The target was a PadR family transcriptional regulator from Halobacteria, or possibly one domain of that protein.

Target sequence: MSETTDAGPNARNDSNEPPADKYGHLTAFQRDLLHVLNQRGPSKGLALKDYLEGYCYDVVHHGRLYPNLNDLVEEGLVSKSERDKRTNEYALTDAGEQALAARKAWTTSCTEAGA

Starting minibinder sequence: SGFLDMDKVIDSIEKELEKIYKKNPDNPDKVQEDMNKLLDKKIKKIKKKLMKEKGLEKVDDDIMDYIMELVMKLWMRLMKKFKKLKKKKKKKKQ

In silico complex, binder last:
Amino acid sequence: MSETTDAGPNARNDSNEPPADKYGHLTAFQRDLLHVLNQRGPSKGLALKDYLEGYCYDVVHHGRLYPNLNDLVEEGLVSKSERDKRTNEYALTDAGEQALAARKAWTTSCTEAGA
Amino acid sequence: SGFLDMDKVIDSIEKELEKIYKKNPDNPDKVQEDMNKLLDKKIKKIKKKLMKEKGLEKVDDDIMDYIMELVMKLWMRLMKKFKKLKKKKKKKKQ
């Protein structure tokens, strides 16, 4: 695999980095959804809306929230489970957890390697 | 006691979506912004109606999540319907 396309910092990504197709196209909003799910655990959609608005967003529209959650489910980073016939919960999958862990490792290497 | 009249909700949403698309046909960002505001407004109205009909000061979170899942399912269906109508108008030109 030709992994020389990252022309940024001197720190080299190696075989531990997540697949580019799972991570390279996430928006900041989608990344924040993954972080909230990692922090809070399985959550209902309206709880996620409240968490985001309580932390870093002024207003999170329902029409922004739910389509982005569905996109993350389709990408395999989030699962949607039916707790009963009336409600659903969203949670990180193993792939979602791995994507966040790889991002953390990469970010940490960027701050340490350039000293 | 009273359930939401989904036919009236659908009719109201369809009428407002037509206005949004007609007002800014070549500005998809503005259309999306207006659709987001419409959806939020309709959800707020549904919550207020439920509180009034049940004599509640707040709606239980589980009930609210159920309503949201229903409304979002309906919303996604309407979005698909509007995309089909735009394709039909484009083909009629040929």

All structures and binding effects described here were computed from models of the complex, and none was measured.

## Leu39Phe

Leu39, in the binder's second helix, packed against target His62. The phenylalanine mutant was predicted to bind worse than the starting design, which remained the template. The model could not place it reliably, perhaps because a rigid ring fitted less well than leucine beside the histidine.

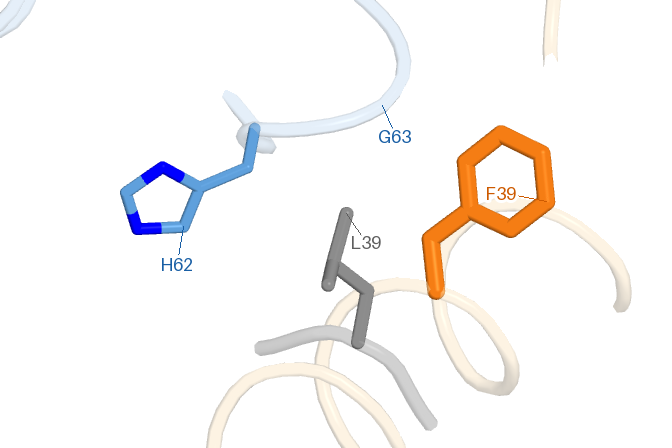
Leu39Phe near target His62 and Gly63, with the old side chain in gray, the new one in orange and target residues in blue. The close-ups each come from a single predicted structure, whose polar contacts are dashed; the description keeps to bonds found in a majority of the models.

## Trp75Tyr

Trp75, in the binder's third helix, had no consistent contact with the target. With tyrosine there, predicted affinity rose, and the mutant became the template. Tyr75 lay against target Gly63 and Pro67, while binder Glu69 switched its hydrogen bond from target Asn88 to Tyr90. The smaller ring probably settled more easily on the helical surface that glycine and proline offered.

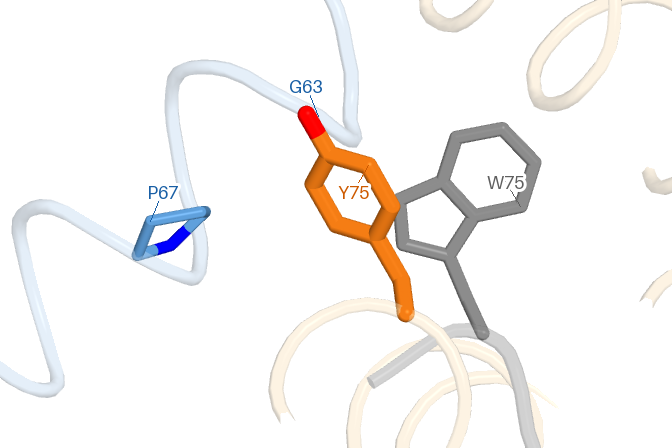
Trp75Tyr with target Gly63 and Pro67.

## Asp65Gln

Asp65, in the third helix, touched target Lys44 and hydrogen-bonded to the backbone of target Asn88. Glutamine made the binder much less likely to bind, by the model, and was discarded. No dependable pose emerged, and the loss of a negative charge near the lysine was a plausible cause.

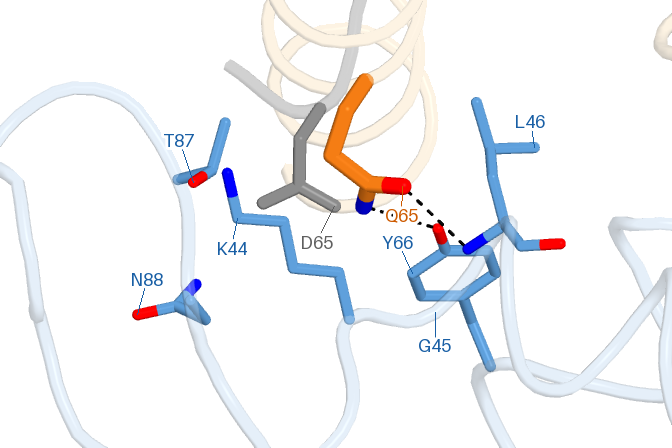
Asp65Gln with target Lys44, Gly45, Leu46, Tyr66 and Asn88.

## Glu69Arg

One turn further along, binder Glu69 met the target's strands, forming a salt bridge with Lys80, packing against Asn88 and hydrogen-bonding to Tyr90. The arginine mutant was far inferior by the score and had no reliable pose. A long, positive side chain was probably hard to accommodate next to Lys80.

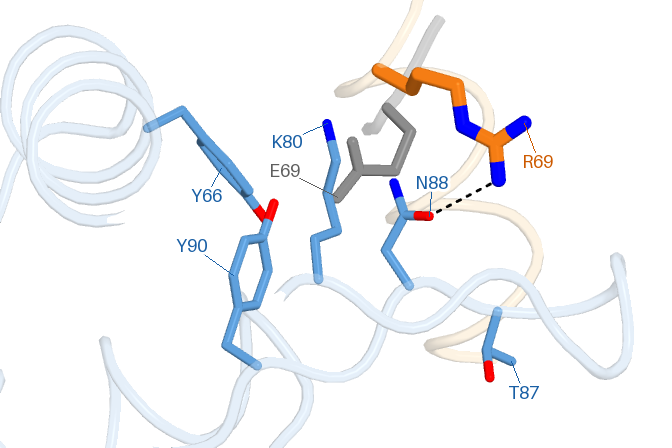
Glu69Arg with target Lys80, Asn88 and Tyr90.

## Asp40Thr+Tyr66Leu

Asp40, in the binder's second helix, hydrogen-bonded to target His61 and His62, including the backbone of the latter, whereas binder Tyr66 made no steady contact in the template. Together the replacements were predicted to destabilize the complex severely, and its arrangement became uncertain. Disruption of the aspartate's hydrogen bonds seemed the likelier explanation, although neither replacement was tested alone.

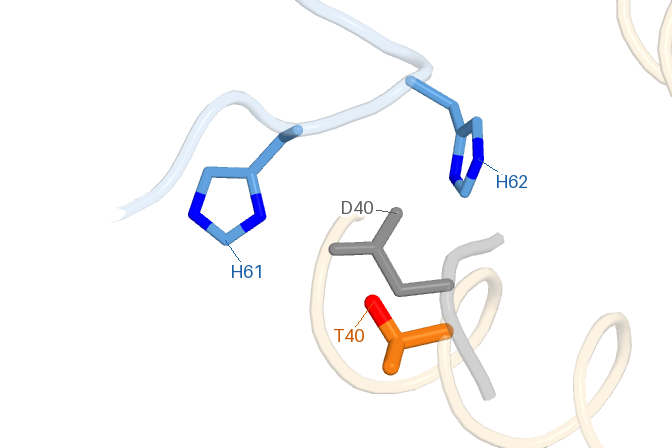
Asp40Thr with target His61 and His62, the mutant laid onto the template's pose.

## Glu69Tyr

This replacement again removed the binder glutamate that engaged target Lys80, Asn88 and Tyr90. Predicted affinity fell steeply, so the template kept Glu69. No trustworthy pose was obtained, but the failure of both tyrosine and arginine suggested that the site had little room for large side chains.

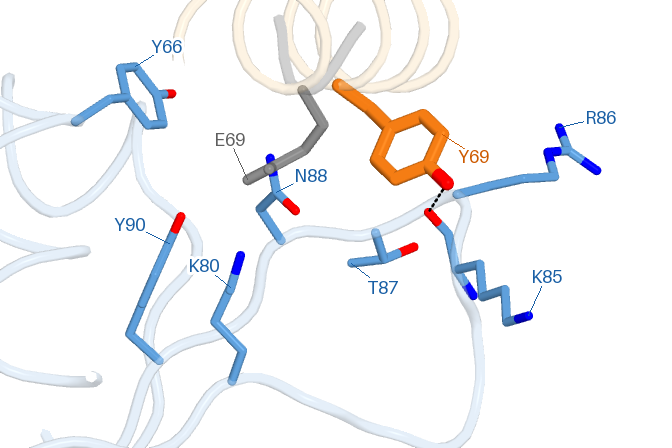
Glu69Tyr with target Tyr66, Lys80, Asn88 and Tyr90.

## Asp65Gln+Met76Arg

Here the loss of binder Asp65, which contacted target Lys44 and Asn88, was combined with replacement of Met76, which rested on target Pro67 and Asn70. The mutant was predicted to bind far worse and could not be positioned with confidence. Because Asp65Gln alone had done the same, the result said little about arginine at position 76.

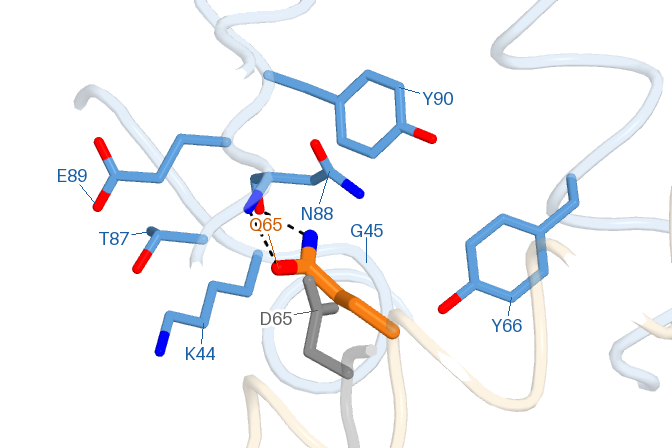
Asp65Gln with target Lys44, Gly45, Tyr66 and Asn88.

## Met76Thr

The third-helix methionine that covered target Pro67 and Asn70 was next replaced by itself. By the score, the threonine mutant was greatly inferior to the template, and its pose was unresolved. Threonine is short, polar and branched near the backbone, so it may have failed to reach this patch while also suiting the helix less well.

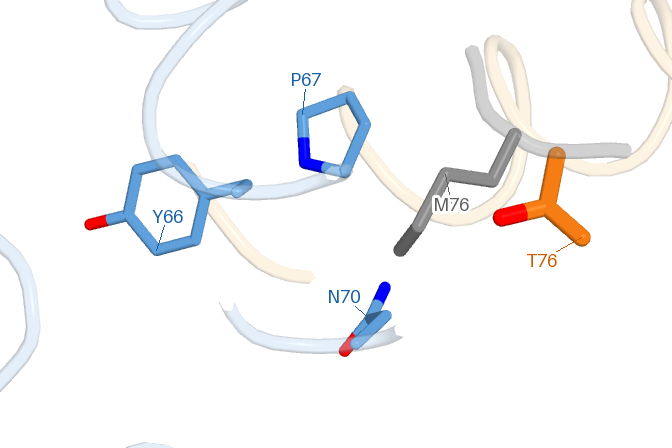
Met76Thr with target Tyr66, Pro67 and Asn70.

## Asn36Ser+Asp40Trp

Binder Asn36 packed against the target's loop residue His61, and Asp40, a turn away, hydrogen-bonded to both His61 and His62. The double mutant was much less likely to bind, by the model, which found no convincing placement. Tryptophan could not have reproduced the carboxylate's hydrogen bonds and may have crowded the histidines, but its effect could not be separated from that of the serine.

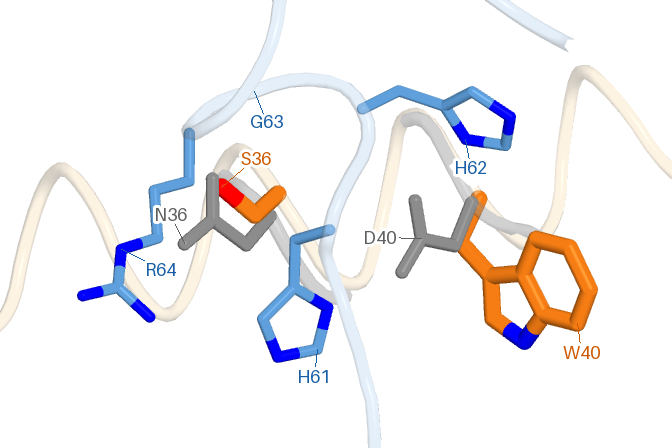
Asp40Trp and Asn36Ser near target His61, His62, Gly63 and Arg64, the mutant laid onto the template's pose.

## Asp65Glu

Binder Asp65, lying against target Lys44 and bonded to the Asn88 backbone, was lengthened by one methylene group. This was predicted to stabilize the complex, and the mutant became the new template. Glu65 packed against target Lys44, Tyr66 and Asn88 and hydrogen-bonded to target Tyr66 and the backbone of Gly45 and Leu46, although binder Glu69 lost its bond to target Tyr90.

The extra length apparently brought the carboxylate to the start of a target helix, where free backbone amides favor a negative group. Since glutamine had similar reach and had fared poorly, charge seemed to matter as well.

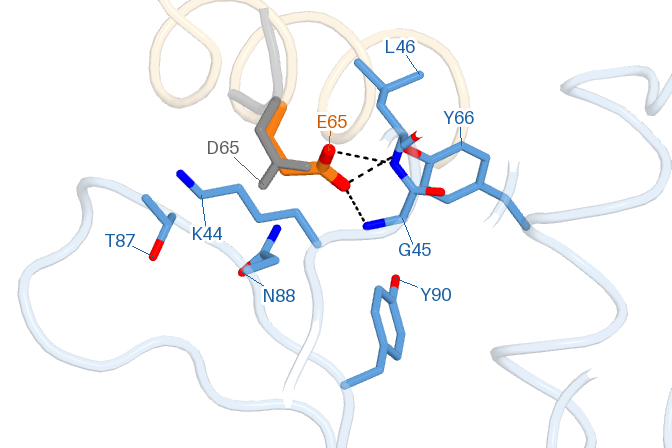
Asp65Glu with target Lys44, Gly45, Leu46, Tyr66 and Asn88.

## Ile43Met

Ile43, in the binder's second helix, leaned on target His62. Methionine lowered the predicted affinity and was not retained. It still touched His62, and contacts appeared elsewhere, from binder Glu65 to target Leu46 and Thr87 and from binder Tyr66 to target Arg86. The contacts therefore did not explain the decline.

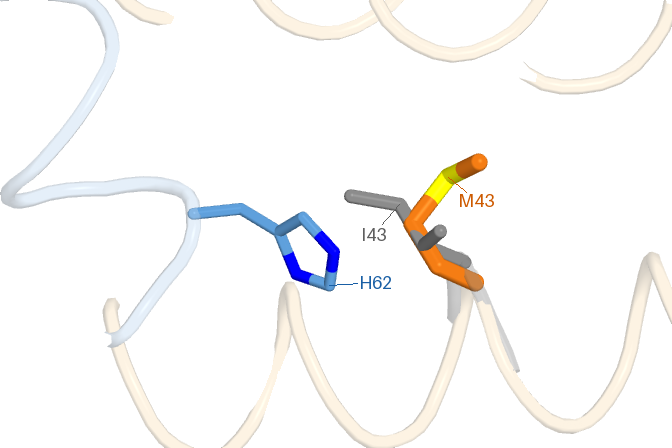
Ile43Met with target His62.

## Asp62Ile

Asp62, in the binder's third helix, formed a salt bridge with target Lys44. The isoleucine mutant was predicted to bind far worse than the template. Ile62 only grazed target Arg86, so a charge pair had apparently been given up for almost no packing in return.

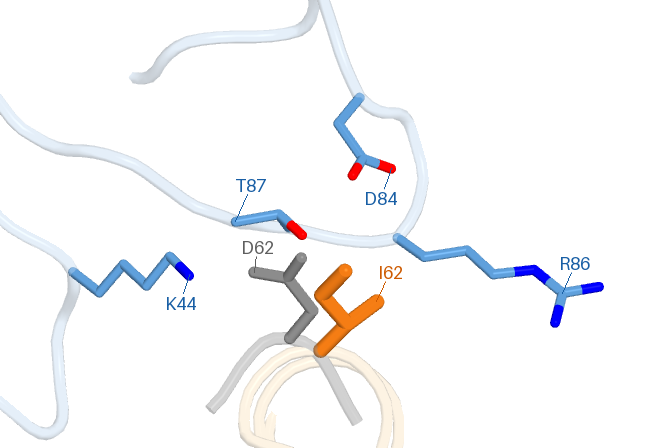
Asp62Ile with target Lys44, Asp84, Arg86 and Thr87.

## Asp62His

The same binder aspartate, the partner of target Lys44, was then exchanged for histidine. This mutant was inferior by the score, though less so than the isoleucine mutant. The new ring packed against target Arg86, which may have partly offset the missing salt bridge. Both results pointed to a preference for an acid here, and Asp62 stayed.

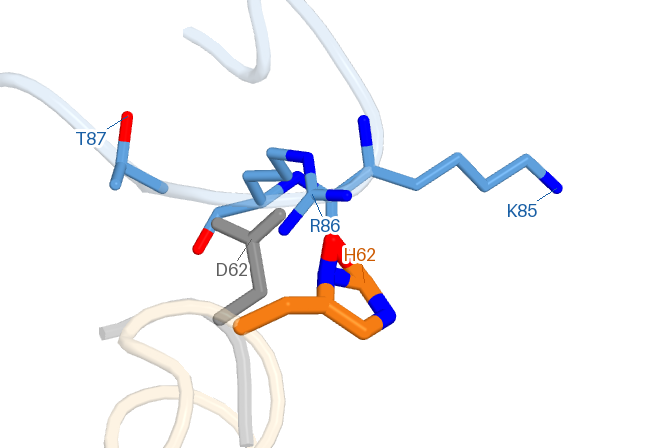
Asp62His with target Lys85, Arg86 and Thr87, the template laid onto the mutant's pose.

## Met72Gln

Binder Met72 lay across His62, Gly63 and Tyr66 on one target helix. Glutamine was predicted to destabilize the complex greatly, and no firm pose was found. As the two side chains are similar in length, the likely problem was a polar amide where the target's rings favored a nonpolar partner.

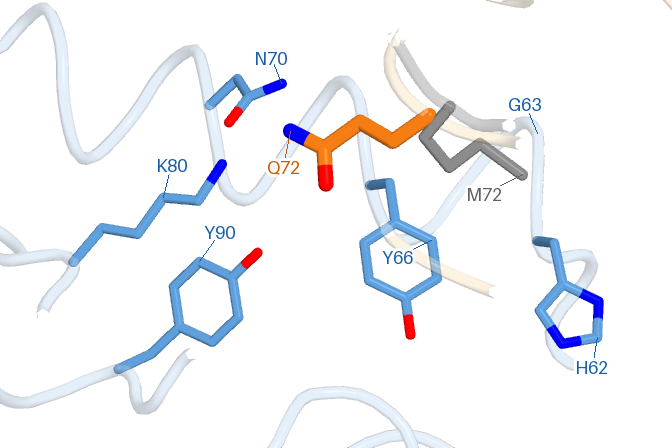
Met72Gln with target His62, Gly63 and Tyr66.

## Ile10Lys+Asn27Asp

Neither Ile10, in the binder's first helix, nor Asn27, in a loop, touched the target consistently. Predicted affinity fell sharply for the pair, which was dropped. The new residues also made no steady contact, leaving no explanation at the interface. Lysine might have disturbed the binder's own hydrophobic packing, but the two effects were not isolated.

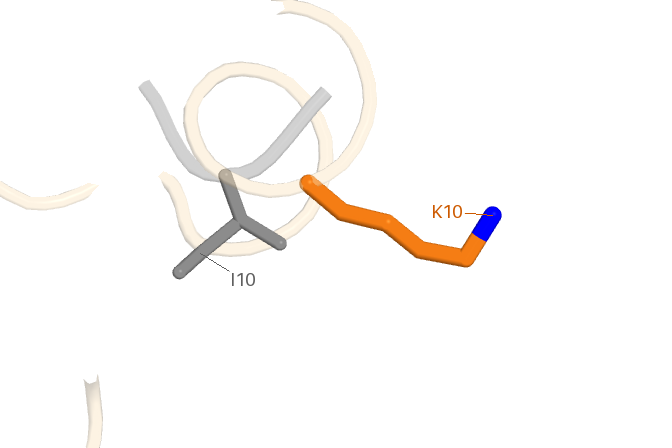
Ile10Lys, with the template laid onto the mutant's pose and no target residue close enough to be drawn.

## Glu65Met

Binder Glu65 packed against target Lys44, Tyr66 and Asn88 and hydrogen-bonded to Tyr66 and the backbone of Gly45 and Leu46. With methionine, binding became far less likely, by the model. The binder adopted a different pose, in which Met65 merely brushed target Arg86. This supported the view that the carboxylate anchored the binder and that length alone was insufficient.

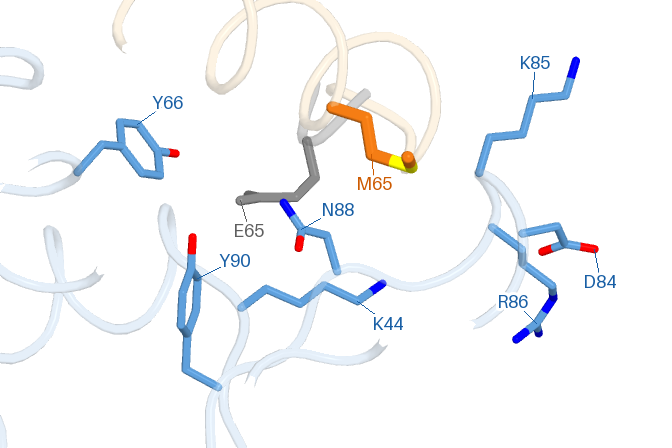
Glu65Met with target Lys44, Tyr66, Arg86 and Asn88.

## Asn36Ile

Binder Asn36, which rested against target His61, was this time replaced alone. The isoleucine mutant was predicted to bind much worse and lacked a credible pose. Its branched, nonpolar side chain may have suited the polar surroundings of the histidine poorly, though the single lost contact hardly accounted for so large an effect.

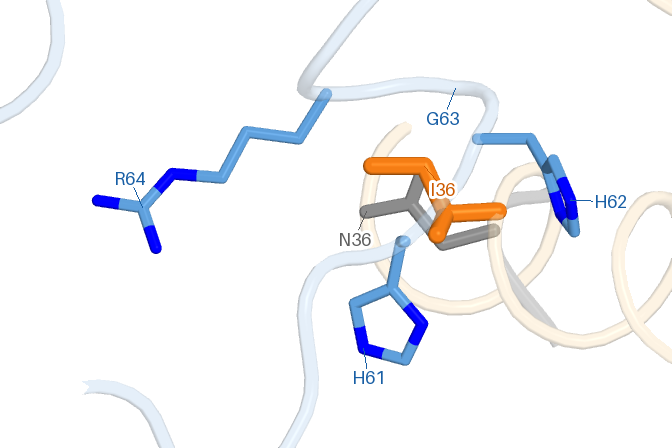
Asn36Ile near target His61, His62, Gly63 and Arg64, the mutant laid onto the template's pose.

## Met68Ala+Glu69Leu

In the binder's third helix, Met68 packed against target Leu46, His62 and Tyr66, while Glu69 formed a salt bridge with target Lys80 and, in this template, a hydrogen bond to Asn88. The double mutant was superior by the score and became the template. Ala68 still touched target Leu46 and Tyr66, and Leu69 packed against target Tyr66, Lys80 and Asn88.

The salt bridge was thus dispensable in this combination. Leucine may have fitted where the larger arginine and tyrosine had not, and alanine may have eased crowding, but neither could be credited individually.

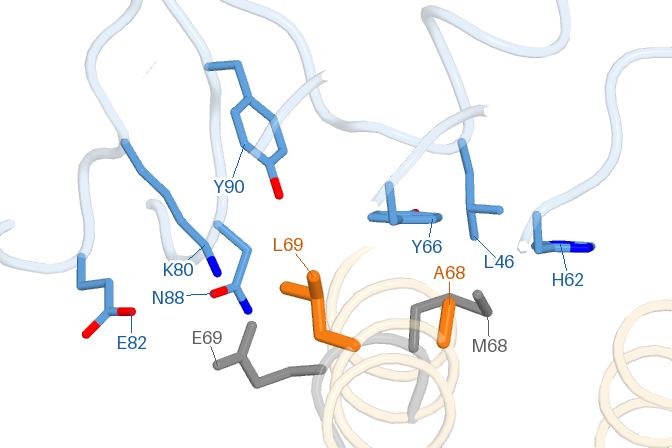
Glu69Leu and Met68Ala with target Leu46, His62, Tyr66, Lys80 and Asn88.

## What the predictions favored

The best design overall carried Trp75Tyr+Asp65Glu+Met68Ala+Glu69Leu. It had a confidently modelled interface and was predicted to bind far better than the starting design.

Final sequence: SGFLDMDKVIDSIEKELEKIYKKNPDNPDKVQEDMNKLLDKKIKKIKKKLMKEKGLEKVDDDIMEYIALLVMKLYMRLMKKFKKLKKKKKKKKQ

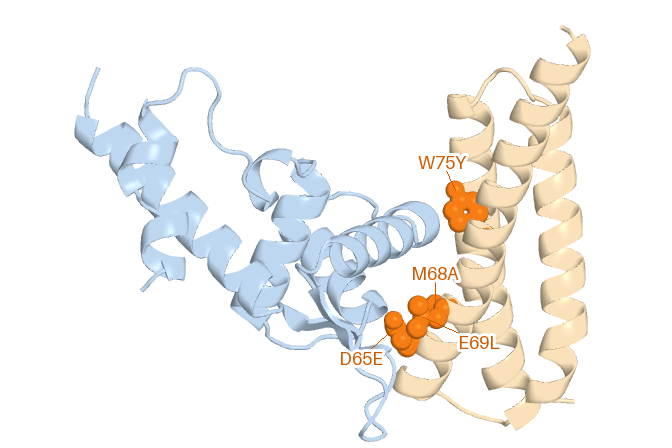
The final complex, with the target in pale blue, the binder in pale orange and the side chains that differ from the start as orange spheres.

The predictions favored a binder whose third helix paired acidic anchors with close nonpolar packing. Glu65 reached the backbone of target Gly45 and Leu46, and Asp62 paired with target Lys44. Further along, Ala68 with Leu69, followed by Met72, surrounded target Tyr66, while Tyr75 and Met76 covered target Gly63, Pro67 and Asn70. On the binder's second helix, the model preferred the original Asn36, Leu39, Asp40 and Ile43 around target His61 and His62, although Asp40 was only ever replaced together with another residue.

The changes to avoid, by these predictions, were loss of the acid at binder position 62 or 65, a large side chain at 69, a polar one at 72 or 76, and phenylalanine at 39, methionine at 43 or isoleucine at 36. Even residues away from the interface could not be assumed free to vary.